Target, a 2'-5' RNA ligase from an uncultured bacterium: MERKMNYQLGIYLLLPKKWEEIIGEIKNSLLPLNSSQTTPHISIYNCAIKKESFNTVFDILKRINQKPFSITFDKVKVNINDGYYFLDIPHLKDLSKLQKDIITLINPVRNGLIRQKDIKKIKNGSYSDKQVGYINKYGHARVFDLYNPHITFGISKTDNRKKLVINLTDKVKKIKSKSFEIKEITVGLFEEESNKKEFEKKIKLGII

Starting minibinder, 69 residues: SEREESAKGLLEQFMENDDVTPDEKALVRELQAMLERVMANGDPAERAAGVAEIKARAQPIVDKLVMQQ

The two are predicted to dock like this:
């Protein structure tokens, strides 16, 4: 029974509680039916893995040797892609390094597995040749120079896309603090099709 | 209302989304039919309750799609 299930590893950043609450208020006020009720997060890397590999993967990820870092907004950018609305994360250097380190650690133990959704999208021609190459080599399309960290507000199909972008932007600009600190990463195991979370563990970034 | 039109747009987007499974699309069709009945109801309280039920039943799909982004 369990051998028929496909699993996905997710590695992501949760926001400090103040920012989590503010983003929640913004998305629920402007996307009342279309906002996600999942905790706001910044995805770093996802890939297919076997369920039984999760503890090994988690132990390997403890080798990450990166200090806590801050995300600071000089400009607020809200974007649309395929009906999804999200807040772009402006400073990628620390995030890009973190993703690269995670991929370096996990890719050897991924055993060449590719998510079923990516297999389907490759067959449908939905990816560029570069994305297909990254999926085959690293298990995910949005890696390295294709990584665009973001916080997703929700999904909306509306004729007034520009107005919604403006309203989301204006609400985010009103946040008094323009910075928050990232002190940990979250590692989750999910059933791929249902997105049911099987396990979730946290790794604190280096403390001095 | 804005909520009813927003729900309609969301359900239409789900039907066009390749990441929404066939079983989930069957649920979406049921919710589209429910929304038509909600929009035809003359009682504002019953319309609001119907939209809230549609939101509750659609929420797992929204959460899955957003988490995958």
């Amino acid at each position: 029974m369990e051998r028929k299930m496909n699993y996905q590893l997710g590695i992501y950043l949760l926001l400090p509680k103040k920012w989590e609450e503010i983003i929640g208020e913004i998305k629920n006020s402007l996307l009342p039916l279309n906002s996600s009720q999942t905790t706001p997060h910044i995805s770093i890397y996802n890939c297919a893995i076997k369920k039984e590999s999760f503890n090994t993967v988690f132990d390997i990820l403890k080798r990450i040797n990166q200090k806590p870092f801050s995300i600071t907004f000089d400009k607020v950018k809200v974007n649309i892609n395929d009906g999804y609305y999200f807040l772009d994360i402006p400073h990628l250097k620390d995030l890009s390094k973190l993703q690269k380190d995670i991929i370096t650690l996990i890719n050897p133990v991924r055993n060449g597995l590719i998510r079923q959704k990516d297999i389907k999208k490759i067959k449908n021609g939905s990816y560029s040749d570069k994305q297909v190459g990254y999926i085959n080599k690293y298990g995910h399309a949005r890696v390295f120079d294709l990584y665009n960290p973001h916080i997703t507000f929700g999904i909306s199909k509306t004729d007034n896309r520009k107005k919604l972008v403006i309203n989301l932007t204006d609400k985010v600009k009103k946040i008094k603090s323009k910075s928050f600190e990232i002190k940990e990463i979250t590692v989750g195991l999910f059933e791929e099709e249902s997105n049911k979370k099987e396990f979730e563990k946290k790794i604190k970034l280096g403390i001095i | 209302s804005e909520r009813e039109e927003s729900a309609k747009g969301l359900l239409e987007q789900f039907m066009e989304n390749d990441d929404v499974t066939p079983d989930e699309k069957a649920l979406v069709r049921e919710l589209q039919a429910m929304l038509e009945r909600v929009m035809a109801n003359g009682d504002p309280a019953e319309r609001a309750a119907g939209v809230a039920e549609i939101k509750a039943r659609a929420q797992p799909i929204v959460d899955k799609l957003v988490m995958q982004q």

The site combines target strands and loops. Binder helix 1 lies along target N34, I155 and K157, while helix 3 runs past target S35 to T38 and ends near Y12, H41, Y84 and F190. Every structure here is computed, so each effect on binding is a prediction rather than a measurement. Each variant is built on and compared with the template, the best design so far, and mutations always refer to the binder.

The binder is altered by K64Q+L65W, and its predicted grip loosens greatly. In the template, K64 hydrogen-bonds to the backbone of target E193, and L65 rests against target Y84 and I155. The variant cannot be placed reliably on the target. Tryptophan may be too bulky for this part of helix 3, but the two mutations are not separated.

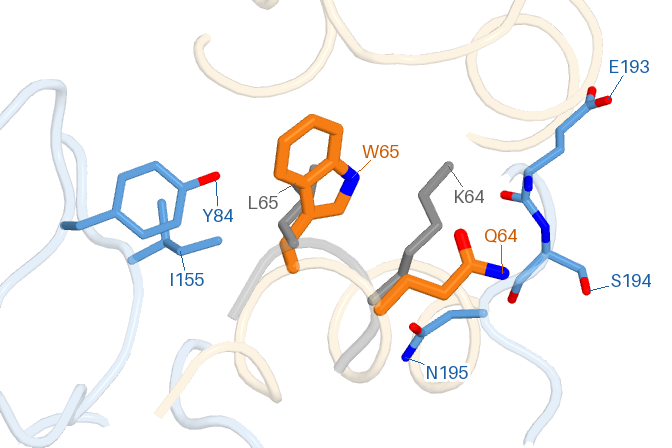
K64Q+L65W overlaid on the template's pose, with old side chains gray, new ones orange, and target Y84, I155, E193 and N195 blue. Here and below, any dashes link polar atoms that lie close in one sampled model; the text counts only contacts that most of the models share.

The binder bearing L10Y is predicted to outperform the template, and replaces it. On helix 1, leucine touches target N34 and I155, whereas tyrosine lies against L33 and N34. Binder D63 also gains hydrogen bonds to target T38, so the benefit may come partly from a shift in how the binder sits.

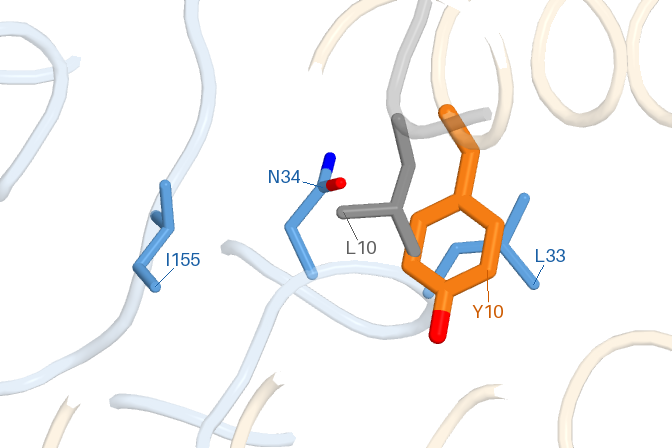
L10Y beside target L33, N34 and I155.

According to the model, Q69Y likely enhances binding. The terminal glutamine touches and hydrogen-bonds to target Y84. Tyrosine keeps the backbone hydrogen bond to target R142, adds one to N81, and nestles among Y84, F86, R142 and H150. A ring with a polar tip seems well suited to this largely aromatic pocket, and Y69 is carried forward.

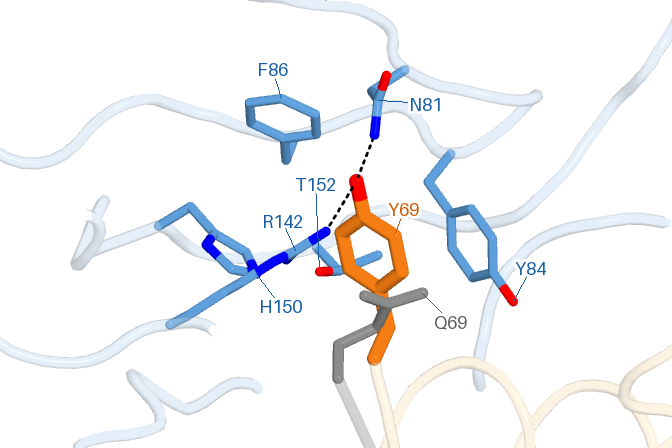
Q69Y among target N81, Y84, F86, R142 and H150.

The predicted consequence of Q13F+E16D is stronger binding. On helix 1, Q13 hydrogen-bonds to target N34 and the K157 backbone; F13 instead sets a hydrophobic ring against target G83, Y84 and I155. Binder E16 only grazes target K157, but the shorter D16 forms a salt bridge with it. Either change could account for the gain, and both enter the template.

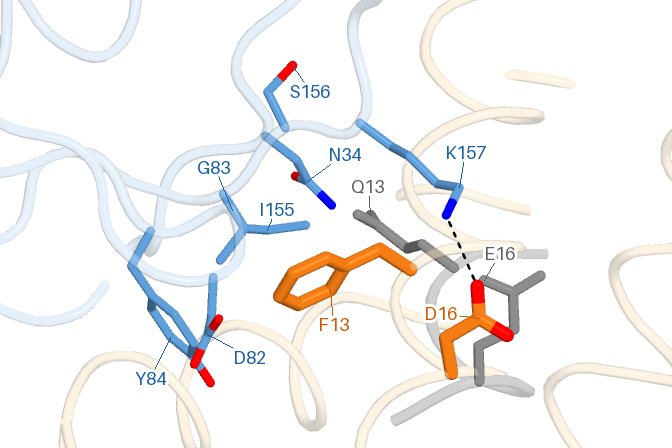
Q13F+E16D with target N34, G83, Y84, I155 and K157.

With N17T, the binder's modelled hold becomes much weaker. The loop asparagine hydrogen-bonds to target Y84, while the shorter, branched threonine finds no lasting partner. The start of helix 1 also loses contact with target L31, so the drop cannot be pinned on that one bond. N17 stays.

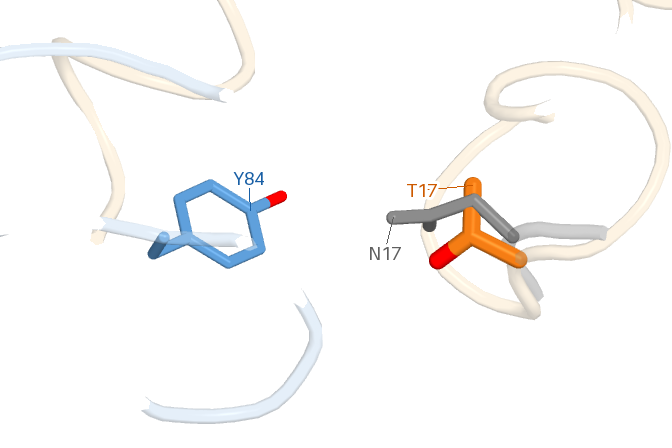
N17T near target Y84.

The variant carrying Y10R+K64R falls far below the template in predicted binding. R10 keeps tyrosine's contact with target N34 and adds hydrogen bonds to it and to the L33 backbone. R64 reproduces lysine's contacts with target E193 and N195. Helix 1 again leaves target L31, but the contacts at the mutated positions do not explain the loss.

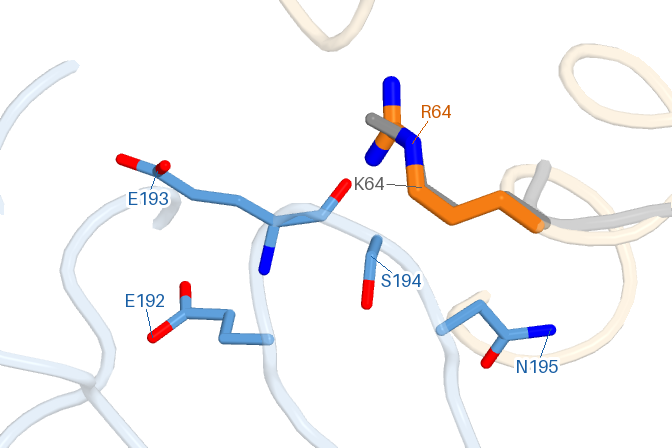
K64R alongside target E192, E193, S194 and N195.

The model suggests that R3K+Y10L improves binding. K3 touches target L31 as arginine does, and the restored L10 reaches target I155 as well as N34. Binder S6 now hydrogen-bonds to target N34 and the P32 backbone, and binder L65 regains target I155, although the bond from binder N17 to target Y84 disappears. The preference at position 10 may have changed with F13 nearby, or K3 may supply the gain. Both mutations are kept.

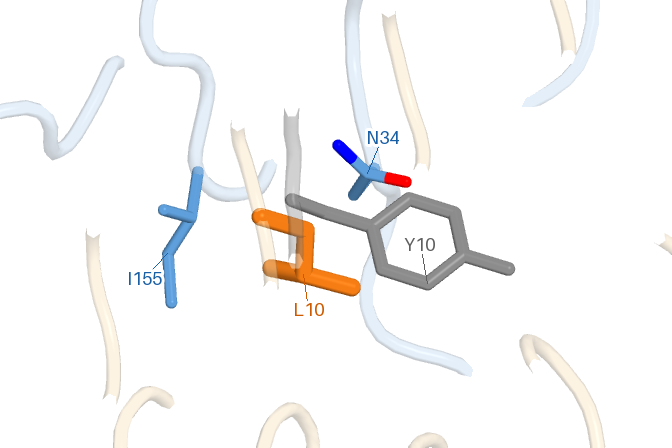
Y10L beside target N34 and I155.

The computed result of Y69H is greatly weakened binding. Histidine still touches target Y84 and F86 and keeps the backbone bond to R142, but loses the hydrogen bond to N81 and the packing against R142 and H150. The smaller ring apparently cannot span the pocket, and the template keeps Y69.

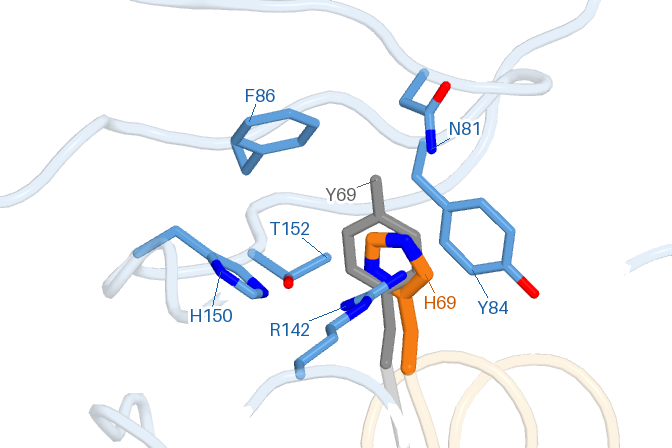
Y69H among target N81, Y84, F86, R142 and H150.

Altering the binder by L65F+Y69Q sharply loosens its expected grip. No dependable bound arrangement emerges, so there are no new contacts to read. The pair removes tyrosine from its pocket and puts a ring where leucine meets target Y84 and I155. Earlier designs settle on the target with Q69, which hints that F65 contributes to the disruption.

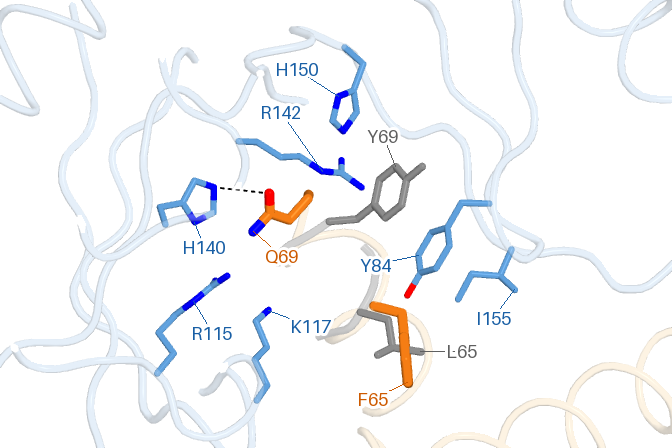
L65F+Y69Q with target Y84, R142, H150 and I155.

The binder with Q68L is predicted to do far worse than the template. At the end of helix 3, glutamine hydrogen-bonds to the backbone of target E192. The leucine side chain cannot, and it only brushes target Q8, K117 and N195. These polar surroundings probably offer a hydrophobic group little in return.

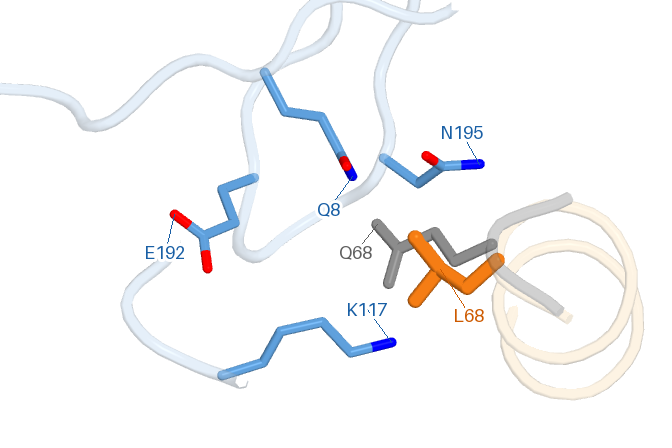
Q68L near target Q8, K117, E192 and N195.

Going by the model, Q68D likely diminishes binding a great deal. Aspartate forms a salt bridge with target K117 but gives up the bond to the E192 backbone. Both replacements lose that bond, suggesting that glutamine's reach and its ability to donate a hydrogen bond matter more than a new charge pair. Q68 stays.

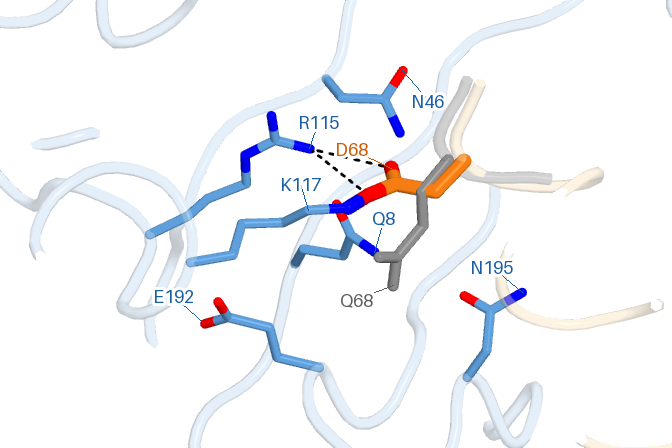
Q68D near target Q8, R115, K117, E192 and N195.

The expected effect of S6Y+P22K is weaker binding. The small S6 hydrogen-bonds to target N34 and the P32 backbone, whereas tyrosine leaves that loop for target T158. Position 22, on binder helix 2, has no persistent target contact as either residue. The lost serine bonds are a plausible cause, though replacing a proline could also affect the binder's fold.

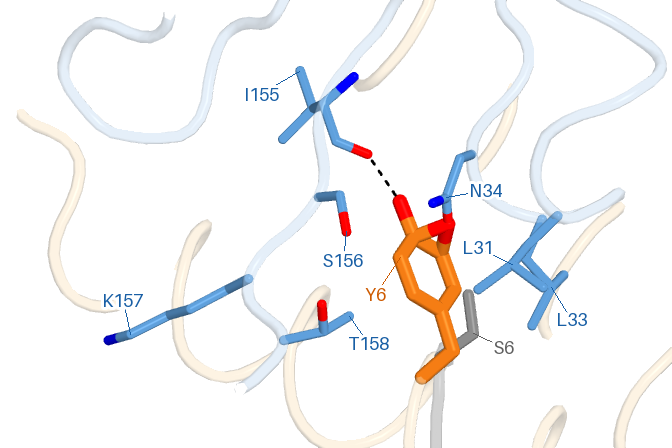
S6Y with target L31, L33, N34, I155 and T158.

The binder takes on S6Y+M67H, and its computed grip slackens greatly. Y6 again lacks serine's hydrogen bonds, this time touching target P32, L33 and S156 and bonding to the I155 backbone. M67 sits among target Y12, H41, F190 and N195; histidine adds contact with T38 and hydrogen bonds to H41 and N195, but loses Y12. Flexible, hydrophobic methionine may fit these rings better, although neither mutation is tested alone.

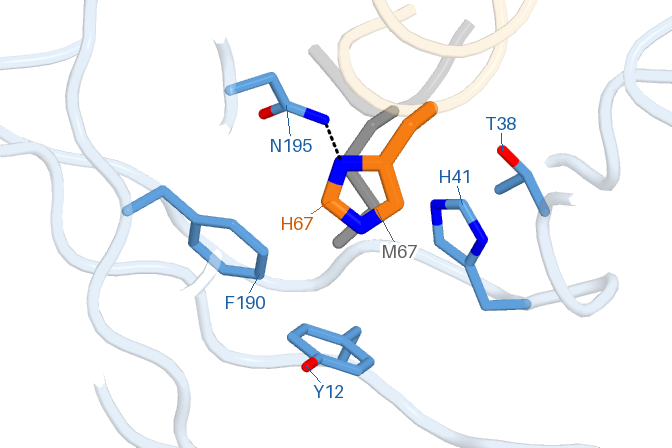
M67H among target Y12, T38, H41, F190 and N195.

In the prediction, the binder bearing L65Y trails the template by a wide margin. Leucine fits against target Y84 and I155, while the tyrosine variant has no well-defined position on the target. Every aromatic tried here gives this result, now with no accompanying mutation, which suggests the space is too tight for a ring.

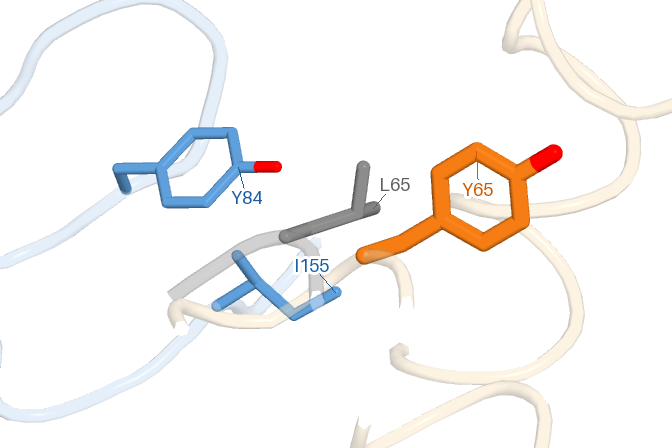
L65Y beside target Y84 and I155.

The model indicates that L10F+N17E likely reduces binding severely. F10 touches target N34 and I155 just as leucine does, and binder residue 17 only skims target Y84 before and after, so these contacts leave the drop unexplained. The larger ring or the new charge may displace helix 1, since binder K3 loses target L31 and binder S6 loses its hydrogen bonds.

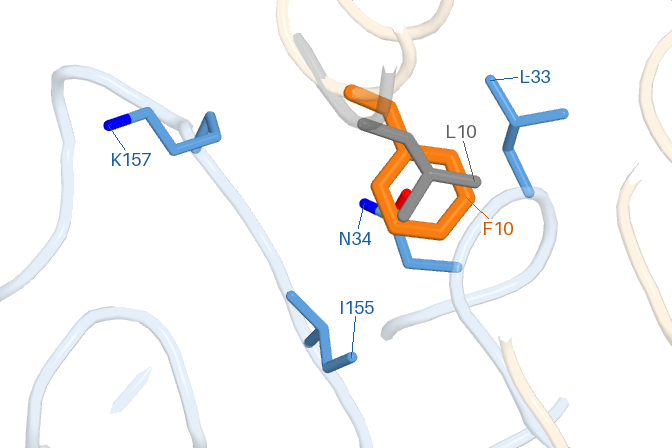
L10F with target L33, N34, I155 and K157.

The best design overall carries R3K+Q13F+E16D+Q69Y, with position 10 back at leucine. Its interface is modelled with confidence, and it is predicted to bind far better than the start.

Final sequence: SEKEESAKGLLEFFMDNDDVTPDEKALVRELQAMLERVMANGDPAERAAGVAEIKARAQPIVDKLVMQY

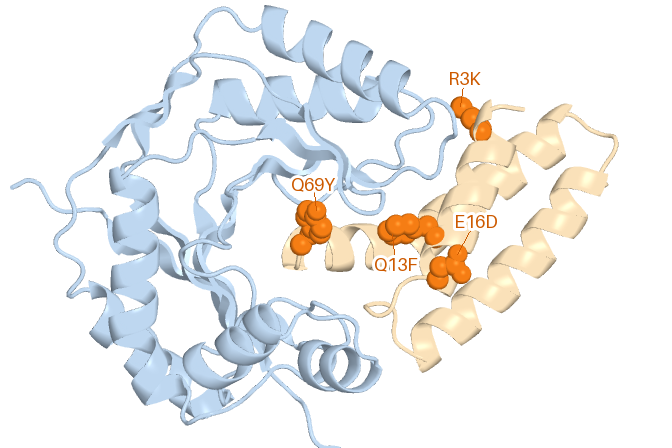
The whole final complex, with the target pale blue, the binder pale orange and the side chains that differ from the start as orange spheres.

The predictions favor a binder anchored by its C-terminal end: leucine at 65 against target Y84 and I155, methionine at 67 among target Y12, H41 and F190, glutamine at 68 for the target E192 backbone, and tyrosine at 69 to fill the aromatic pocket and reach target N81. Single mutations support the choices at 65, 68 and 69. Polar binder residues Q59, D63 and K64 add hydrogen bonds to target loops, and binder D19 pairs with target K117 and K121.

On helix 1, where the evidence comes mostly from paired mutations, the predictions favor a small polar residue at 6, leucine at 10 with phenylalanine at 13 around target I155, and aspartate at 16 facing target K157. They argue against aromatics at 65, threonine at 17, leucine or aspartate at 68, histidine or glutamine at 69 and, less certainly, tyrosine at 6. An added hydrogen bond or salt bridge does not by itself improve predicted binding, particularly when it costs an existing close fit.